Interviewer: The target is a Knr4/Smi1-like domain-containing protein: MVRLLTVLGDPPMRYRNVVAWSRLERDLGVSLPAAYKEIVDGYTPVEVNGHLHLMHSATRRWNLAEKIRSTSEAWSQVEWDEDEFEGDPRESLGVSELRFGDADGLIPIASINRGETSFYAPKGRQGAGTLFVENGEGEFFEYSMGFAEWLWRWLNGEEVTGPGGAAYYPGPVALRDLPMTPDERPEVRYGPSRDV

The starting nanobody, numbered sequentially along its chain, is: EVQLVESGGGLVQPGGSLRLSCVGSGRILRASGAGWYRQAPGQEPEFLARIKLFGYTTYADSVKGRFTISRDLAKSTVYLQMDYLKPEDTAVYYCNARKRYRDWEAWGQGTQVTVSS

A model of the two together, with the target as the first chain:
Amino acid sequence: MVRLLTVLGDPPMRYRNVVAWSRLERDLGVSLPAAYKEIVDGYTPVEVNGHLHLMHSATRRWNLAEKIRSTSEAWSQVEWDEDEFEGDPRESLGVSELRFGDADGLIPIASINRGETSFYAPKGRQGAGTLFVENGEGEFFEYSMGFAEWLWRWLNGEEVTGPGGAAYYPGPVALRDLPMTPDERPEVRYGPSRDV
Amino acid sequence: EVQLVESGGGLVQPGGSLRLSCVGSGRILRASGAGWYRQAPGQEPEFLARIKLFGYTTYADSVKGRFTISRDLAKSTVYLQMDYLKPEDTAVYYCNARKRYRDWEAWGQGTQVTVSS
Repeated sequence: MVRLLTVLGDPPMRYRNVVAWSRLERDLGVSLPAAYKEIVDGYTPVEVNGHLHLMHSATRRWNLAEKIRSTSEAWSQVEWDEDEFEGDPRESLGVSELRFGDADGLIPIASINRGETSFYAPKGRQGAGTLFVENGEGEFFEYSMGFAEWLWRWLNGEEVTGPGGAAYYPGPVALRDLPMTPDERPEVRYGPSRDV
Repeated sequence: EVQLVESGGGLVQPGGSLRLSCVGSGRILRASGAGWYRQAPGQEPEFLARIKLFGYTTYADSVKGRFTISRDLAKSTVYLQMDYLKPEDTAVYYCNARKRYRDWEAWGQGTQVTVSS
């Protein structure tokens, strides 16, 4: 988190609501990582560098719980091969069924507006948790790191959304609040200058 | 072996519409990217449209605004709605499925679309 403050700036904290986390985590059956919750509480709902969308735990629009539920329902309709495939999350998680939206599977926690989805998998790394990114074409790529590290690497143009997916956006990180009404046109705000 | 089967082609007047369907055997159109291409005689294949699992779509400039790709994951089916058809849209239309980084593709055998008076 401290490192992210150097590129995101001070968090505006517009919509903080700690009660919403208790409800969401009860419904999921697992706690989400502290660093992820700090980013959500501080900066969201937001579009980062024009592409990465992060939802908020407590807002009526762009609500994280609603997004997790709807995304997990859609993903649960996909019929995955019973045979092993390269990058198969079931192998990494030590489970026989690929599940979405619960403690035994993949919890969608962020999306990129080009069709990628970032998942938190609580059982990965023997319960320490891991991340998967799915590229919109049925391919999963594991990143054995926490969300703050993943976001840092993504902001620095590192390959954390699958092969060939790295993109670097020079200059300060651009943060655009997601509109809470159809007529709202939030301005882009920028994090601190950085040497890149 | 995975098979993709296109249907819905035929003869149509200029300005008309057609809806192509592509049905996949097995799980291919339930867990992959999908797209449409066309090829007129003596020409190179032309990319038309692509759709990811959950809605991100890309279109060639030549058909943007006239063609719409969609899919039904439960039915293992991908569609191409073609509106305002022109004689230059006459071609064999092919369905394609792919997984980009696993370097895997499957193709159908095509369906003929003919636009003429």

Designer: The structures and outcomes here are model predictions, so experiments might show something different.

Interviewer: What do R to K at position 30 and R to I at position 102 do for the binder?

Designer: Predicted binding is unchanged, so the starting design remains the incumbent. K30 keeps the salt bridge to target E79. I102 loses its salt bridge to target E139 but retains the backbone hydrogen bond, suggesting that the charge is dispensable.

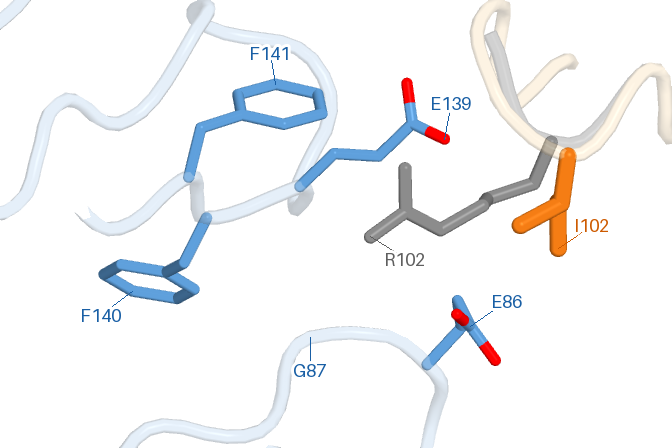
R to I at position 102, with the old side chain gray, the new one orange, and target residues including E86 and E139 blue. Each close-up shows one of several predicted models, with close polar atoms joined by dashes; the text counts only contacts that most of the models share.

Interviewer: What about G to N at position 33, Y to S at 101 and R to I at 102?

Designer: That variant is predicted to be harmful. In the incumbent, Y101 rests against target E139, F141 and P163. The variant cannot be placed reliably, so contacts offer no explanation.

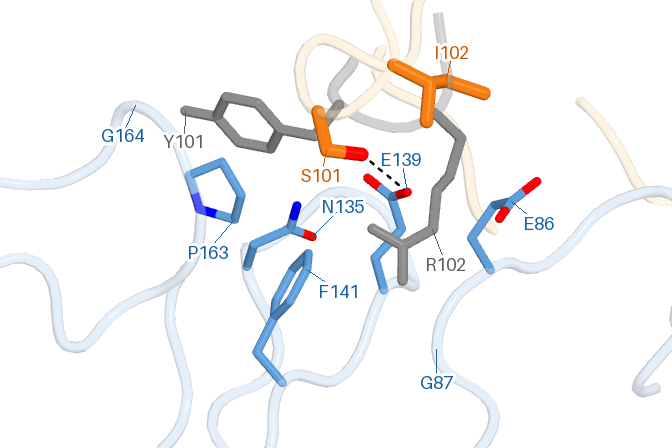
Y to S at position 101 and R to I at 102, near target E86, E139, F141 and P163.

Interviewer: And Y to A at position 101 with R to S at 102?

Designer: Predicted binding is improved, and this becomes the incumbent. A101 still touches target F141 and P163, while S102 replaces the salt bridge to target E139 with a hydrogen bond and loses contact with E86. Both keep their backbone bonds to E139, so small side chains appear sufficient here.

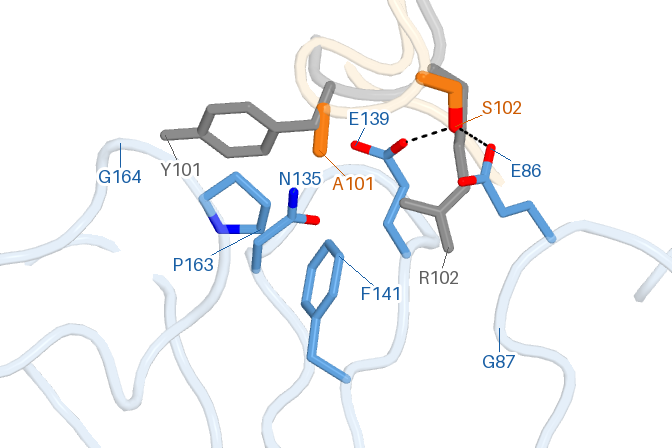
Y to A at position 101 and R to S at 102, near target E86, E139, F141 and P163.

Interviewer: From there, what about A to G at position 34, F to L at 54 and R to G at 98?

Designer: The combination is predicted to be strongly deleterious. L54 keeps target A74 and W75 but no longer reaches V78, and G98 loses the salt bridge to target E137. Position 34 has no stable target contact before or after, though glycine might loosen the binder's fold.

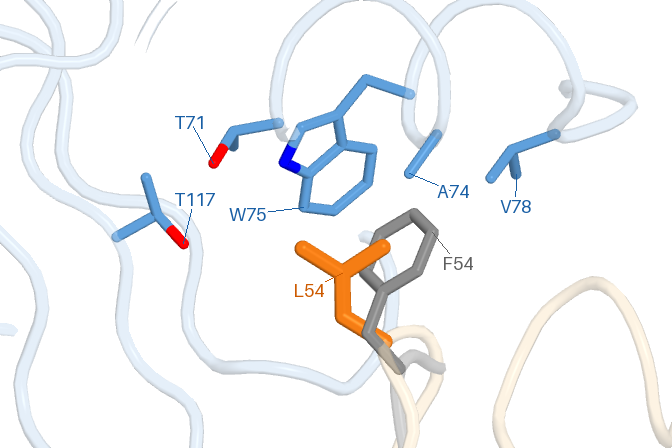
F to L at position 54, beside target A74, W75 and V78.

Interviewer: Suppose F to L at position 54 comes with G to A at 33 and Y to T at 56?

Designer: This is predicted to be neutral, and the incumbent stays. The added methyl of A33 meets target E137, which glycine only grazes. L54 again gives up target V78, and T56 loses target N113, so gains and losses may cancel.

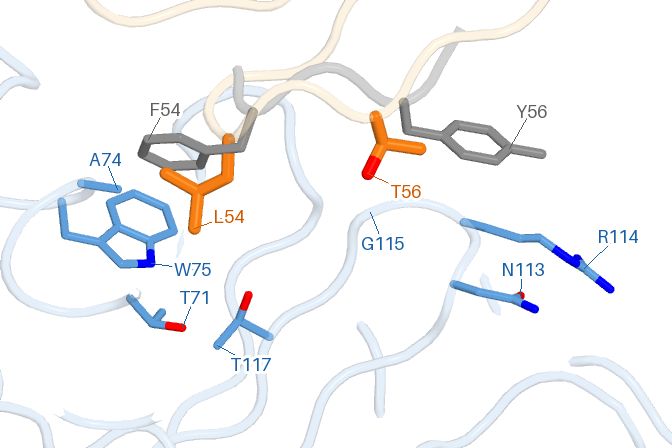
F to L at position 54 and Y to T at 56, with target A74, W75, N113 and R114.

Interviewer: How about G to A at position 33, Y to M at 56 and R to Y at 98?

Designer: They are predicted to be harmless, but are not carried forward. Like tyrosine, M56 lies along target N113, R114 and G115. Y98 trades the salt bridge for packing against target E137, which A33 also touches, so that bridge seems replaceable in this setting.

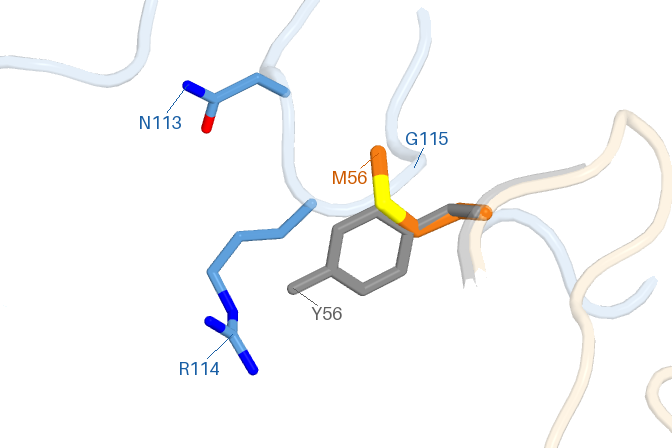
Y to M at position 56, beside target N113, R114 and G115.

Interviewer: What follows from I to T at position 28, K to L at 52 and Y to F at 56?

Designer: Predicted binding is unchanged, as is the incumbent. L52 cannot make lysine's hydrogen bonds to the backbone of target R114 and N135, but stays against G136 and E137. F56 keeps target N113 and R114, and position 28 makes no lasting contact either way. The retained packing may be enough.

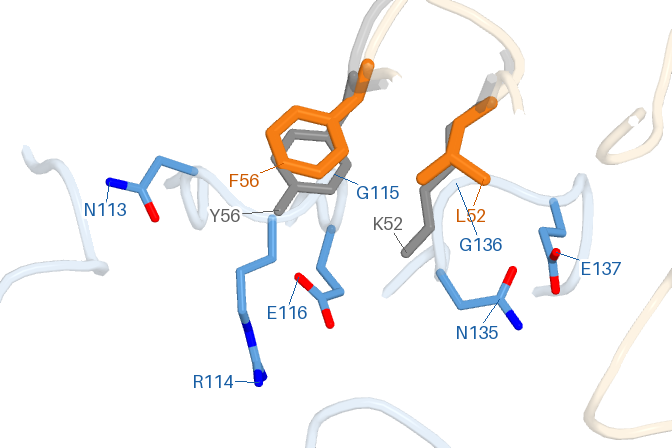
K to L at position 52 and Y to F at 56, with target N113, R114, G136 and E137.

Interviewer: And just F to L at position 54 with R to G at 98?

Designer: That pair is inferior by the score. The contact with target V78 and the bridge from binder position 98 to target E137 disappear, and a new bridge from binder R50 to E137 apparently fails to compensate. The drop is larger when G34 is included, which argues for keeping the binder's A34.

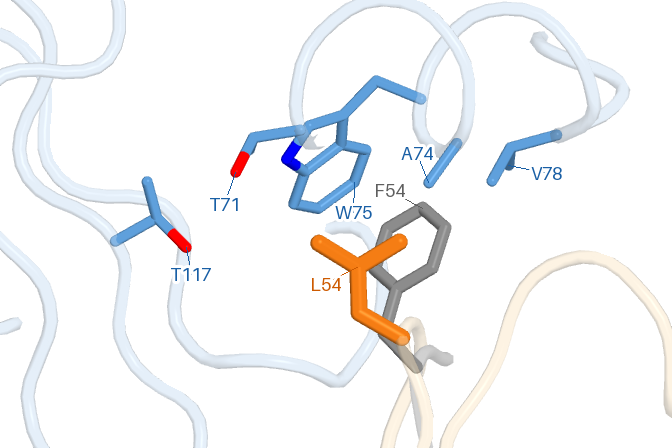
F to L at position 54, near target T71, A74, W75 and V78.

Interviewer: What about A to N at position 31, G to A at 33 and F to L at 54?

Designer: Together they are predicted to be beneficial, giving a new incumbent. N31 keeps the contact with target W80, and its amide adds a hydrogen bond to the backbone of E79. A33 meets target E137, L54 holds target A74 and W75, and binder Y56 gains a bond to the backbone of target N113. A33 and L54 also occur in a neutral variant, so N31 may matter, but that variant lacks Y56 too.

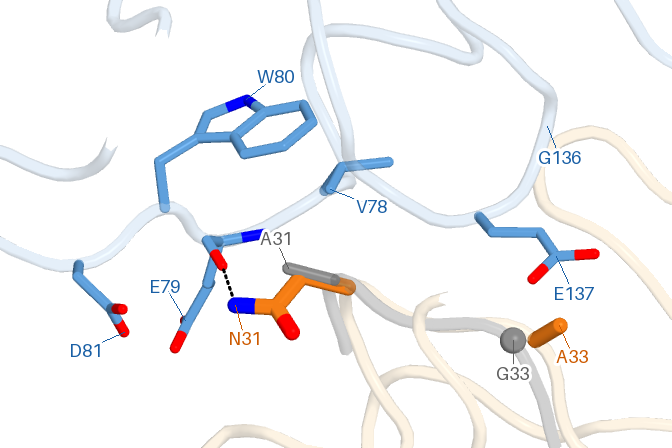
A to N at position 31 and G to A at 33, with target E79, W80 and E137.

Interviewer: On that background, how do K to L at position 52, Y to I at 56 and R to G at 98 fare?

Designer: Predicted binding is reduced. In this incumbent, K52 and R98 both form salt bridges with target E137, and the variant removes both, although binder R50 gains one. I56 also loses tyrosine's hydrogen bond and most of its packing around target N113. Either loss could contribute.

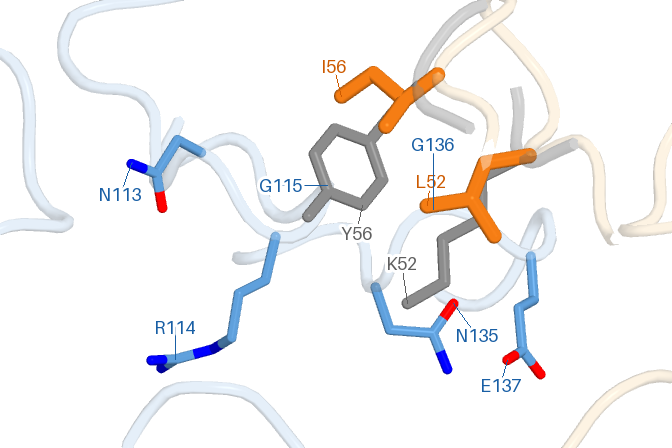
K to L at position 52 and Y to I at 56, near target N113, R114 and E137.

Interviewer: And S to G at position 32 with L to F at 53?

Designer: That variant is far inferior by the score. F53 keeps target W75 and V78 and the backbone bond to G136, but stops packing against G136. Binder N31 loses its bond to target E79, and binder L54 loses target A74. The larger ring may displace its neighbours, or glycine may make the loop too flexible.

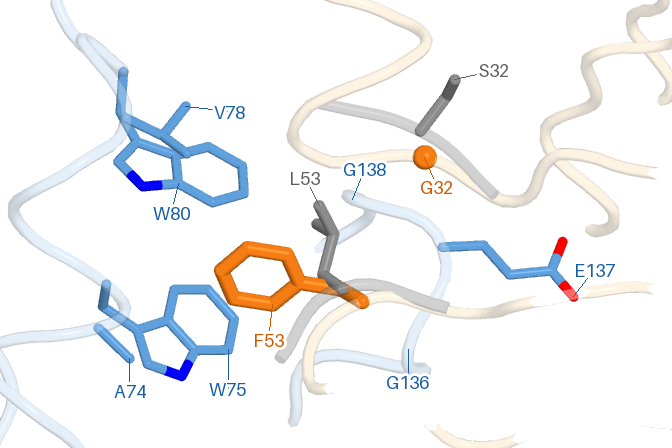
L to F at position 53 and S to G at 32, with target W75, V78, G136 and E137.

Interviewer: What happens with Y to Q at position 56 and S to K at 102?

Designer: These mutations are predicted to be deleterious. Q56 touches only target G115, giving up N113 and R114. K102 reaches target E86 but loses serine's side-chain bond to E139 and forms no salt bridge. An acidic neighbourhood does not seem to guarantee a role for lysine.

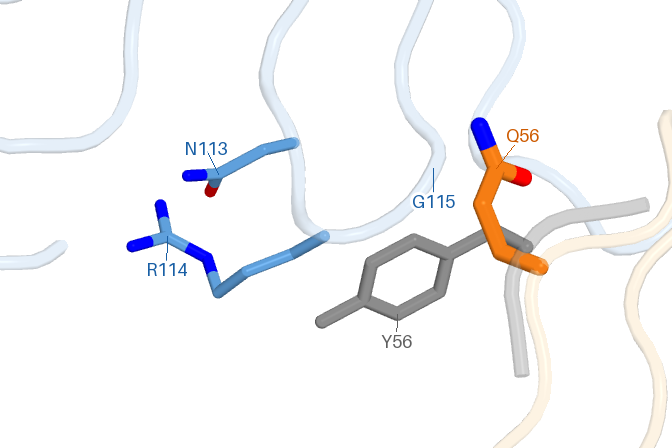
Y to Q at position 56, beside target N113, R114 and G115.

Interviewer: How about R to S at position 30, S to T at 32 and A to D at 101?

Designer: Predicted binding is greatly reduced. There is no dependable model of this complex, so any reason is tentative. Serine cannot keep the salt bridge to target E79, and D101 would bring a negative charge beside the target's acidic E139 and nonpolar F141 and P163.

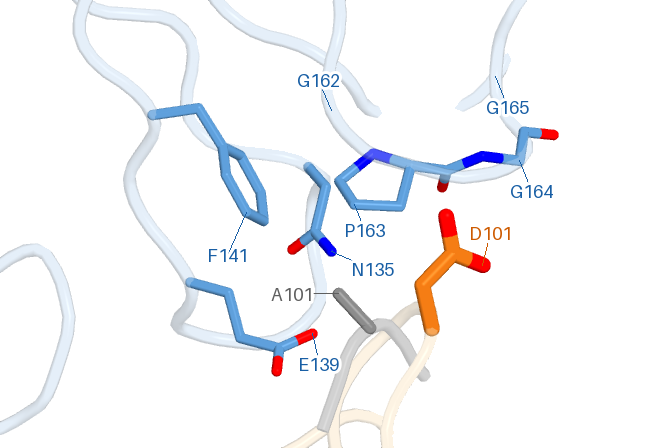
A to D at position 101, laid onto the earlier design's pose, near target E139, F141 and P163.

Interviewer: And N to D at position 31 with S to T at 32?

Designer: The pair is predicted to be harmful. D31 stays against target W80, but its hydrogen bond moves from the backbone of E79 to that of D81. T32, like serine, only brushes target E137. Repulsion within this acidic stretch is plausible, though threonine's branching could also matter.

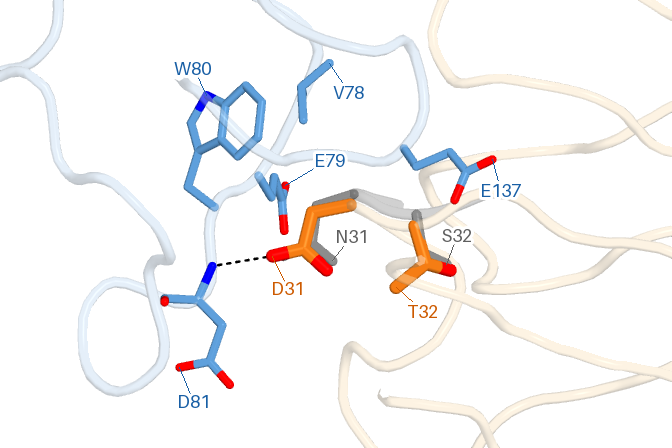
N to D at position 31 and S to T at 32, with target E79, W80, D81 and E137.

Interviewer: What about L to Y at position 54 with K to T at 99?

Designer: They are predicted to be very harmful. In the incumbent, L54 sits on target A74 and W75, and K99 lies against target E139. The variant's placement is too uncertain to show what changes. Phenylalanine fits at position 54 in earlier designs, so a ring alone is an unlikely cause.

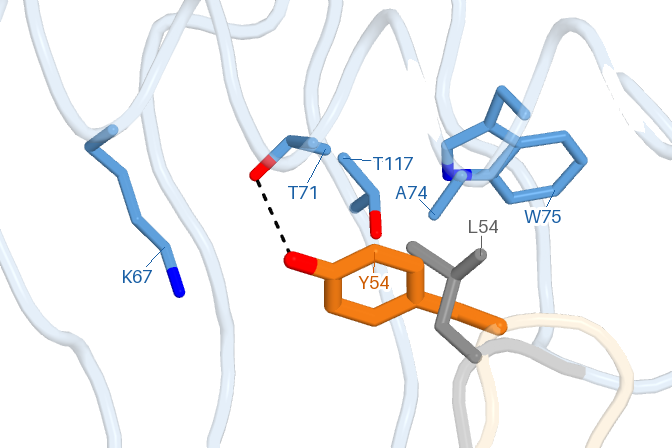
L to Y at position 54, near target T71, A74 and W75.

Interviewer: Which design comes out best overall?

Designer: The incumbent carrying N31, A33, L54, A101 and S102. It is far superior to the start by the score, and its interface is predicted with moderate confidence.

Its sequence is: EVQLVESGGGLVQPGGSLRLSCVGSGRILRNSAAGWYRQAPGQEPEFLARIKLLGYTTYADSVKGRFTISRDLAKSTVYLQMDYLKPEDTAVYYCNARKRASDWEAWGQGTQVTVSS

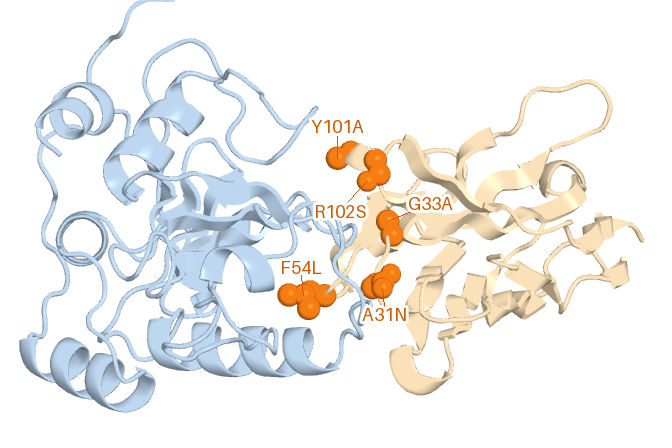
The whole final complex, with the target pale blue, the binder pale orange and side chains that differ from the start as orange spheres.

Interviewer: So what does this target want from a binder?

Designer: The predictions favor a binder with positive side chains paired to particular acids: R27 and R30 at target E79, and K52 and R98 at target E137. Some replacements that preserve packing are tolerated at 52 and 98. Between those acids, leucines at binder positions 53 and 54 cover the hydrophobic patch around target W75, while a large side chain at 56, such as tyrosine, lies along target N113 to G115.

They also favor a neutral hydrogen-bonding residue at binder position 31, alanine at 33, and small residues at 101 and 102, where the binder's backbone bonds to target E139. They disfavor variants with aspartate at 31 or 101, glycine at 32, 34 or 98, threonine at 32 or 99, phenylalanine at 53 or tyrosine at 54. Those mutations come in combinations, so their individual effects mostly remain uncertain.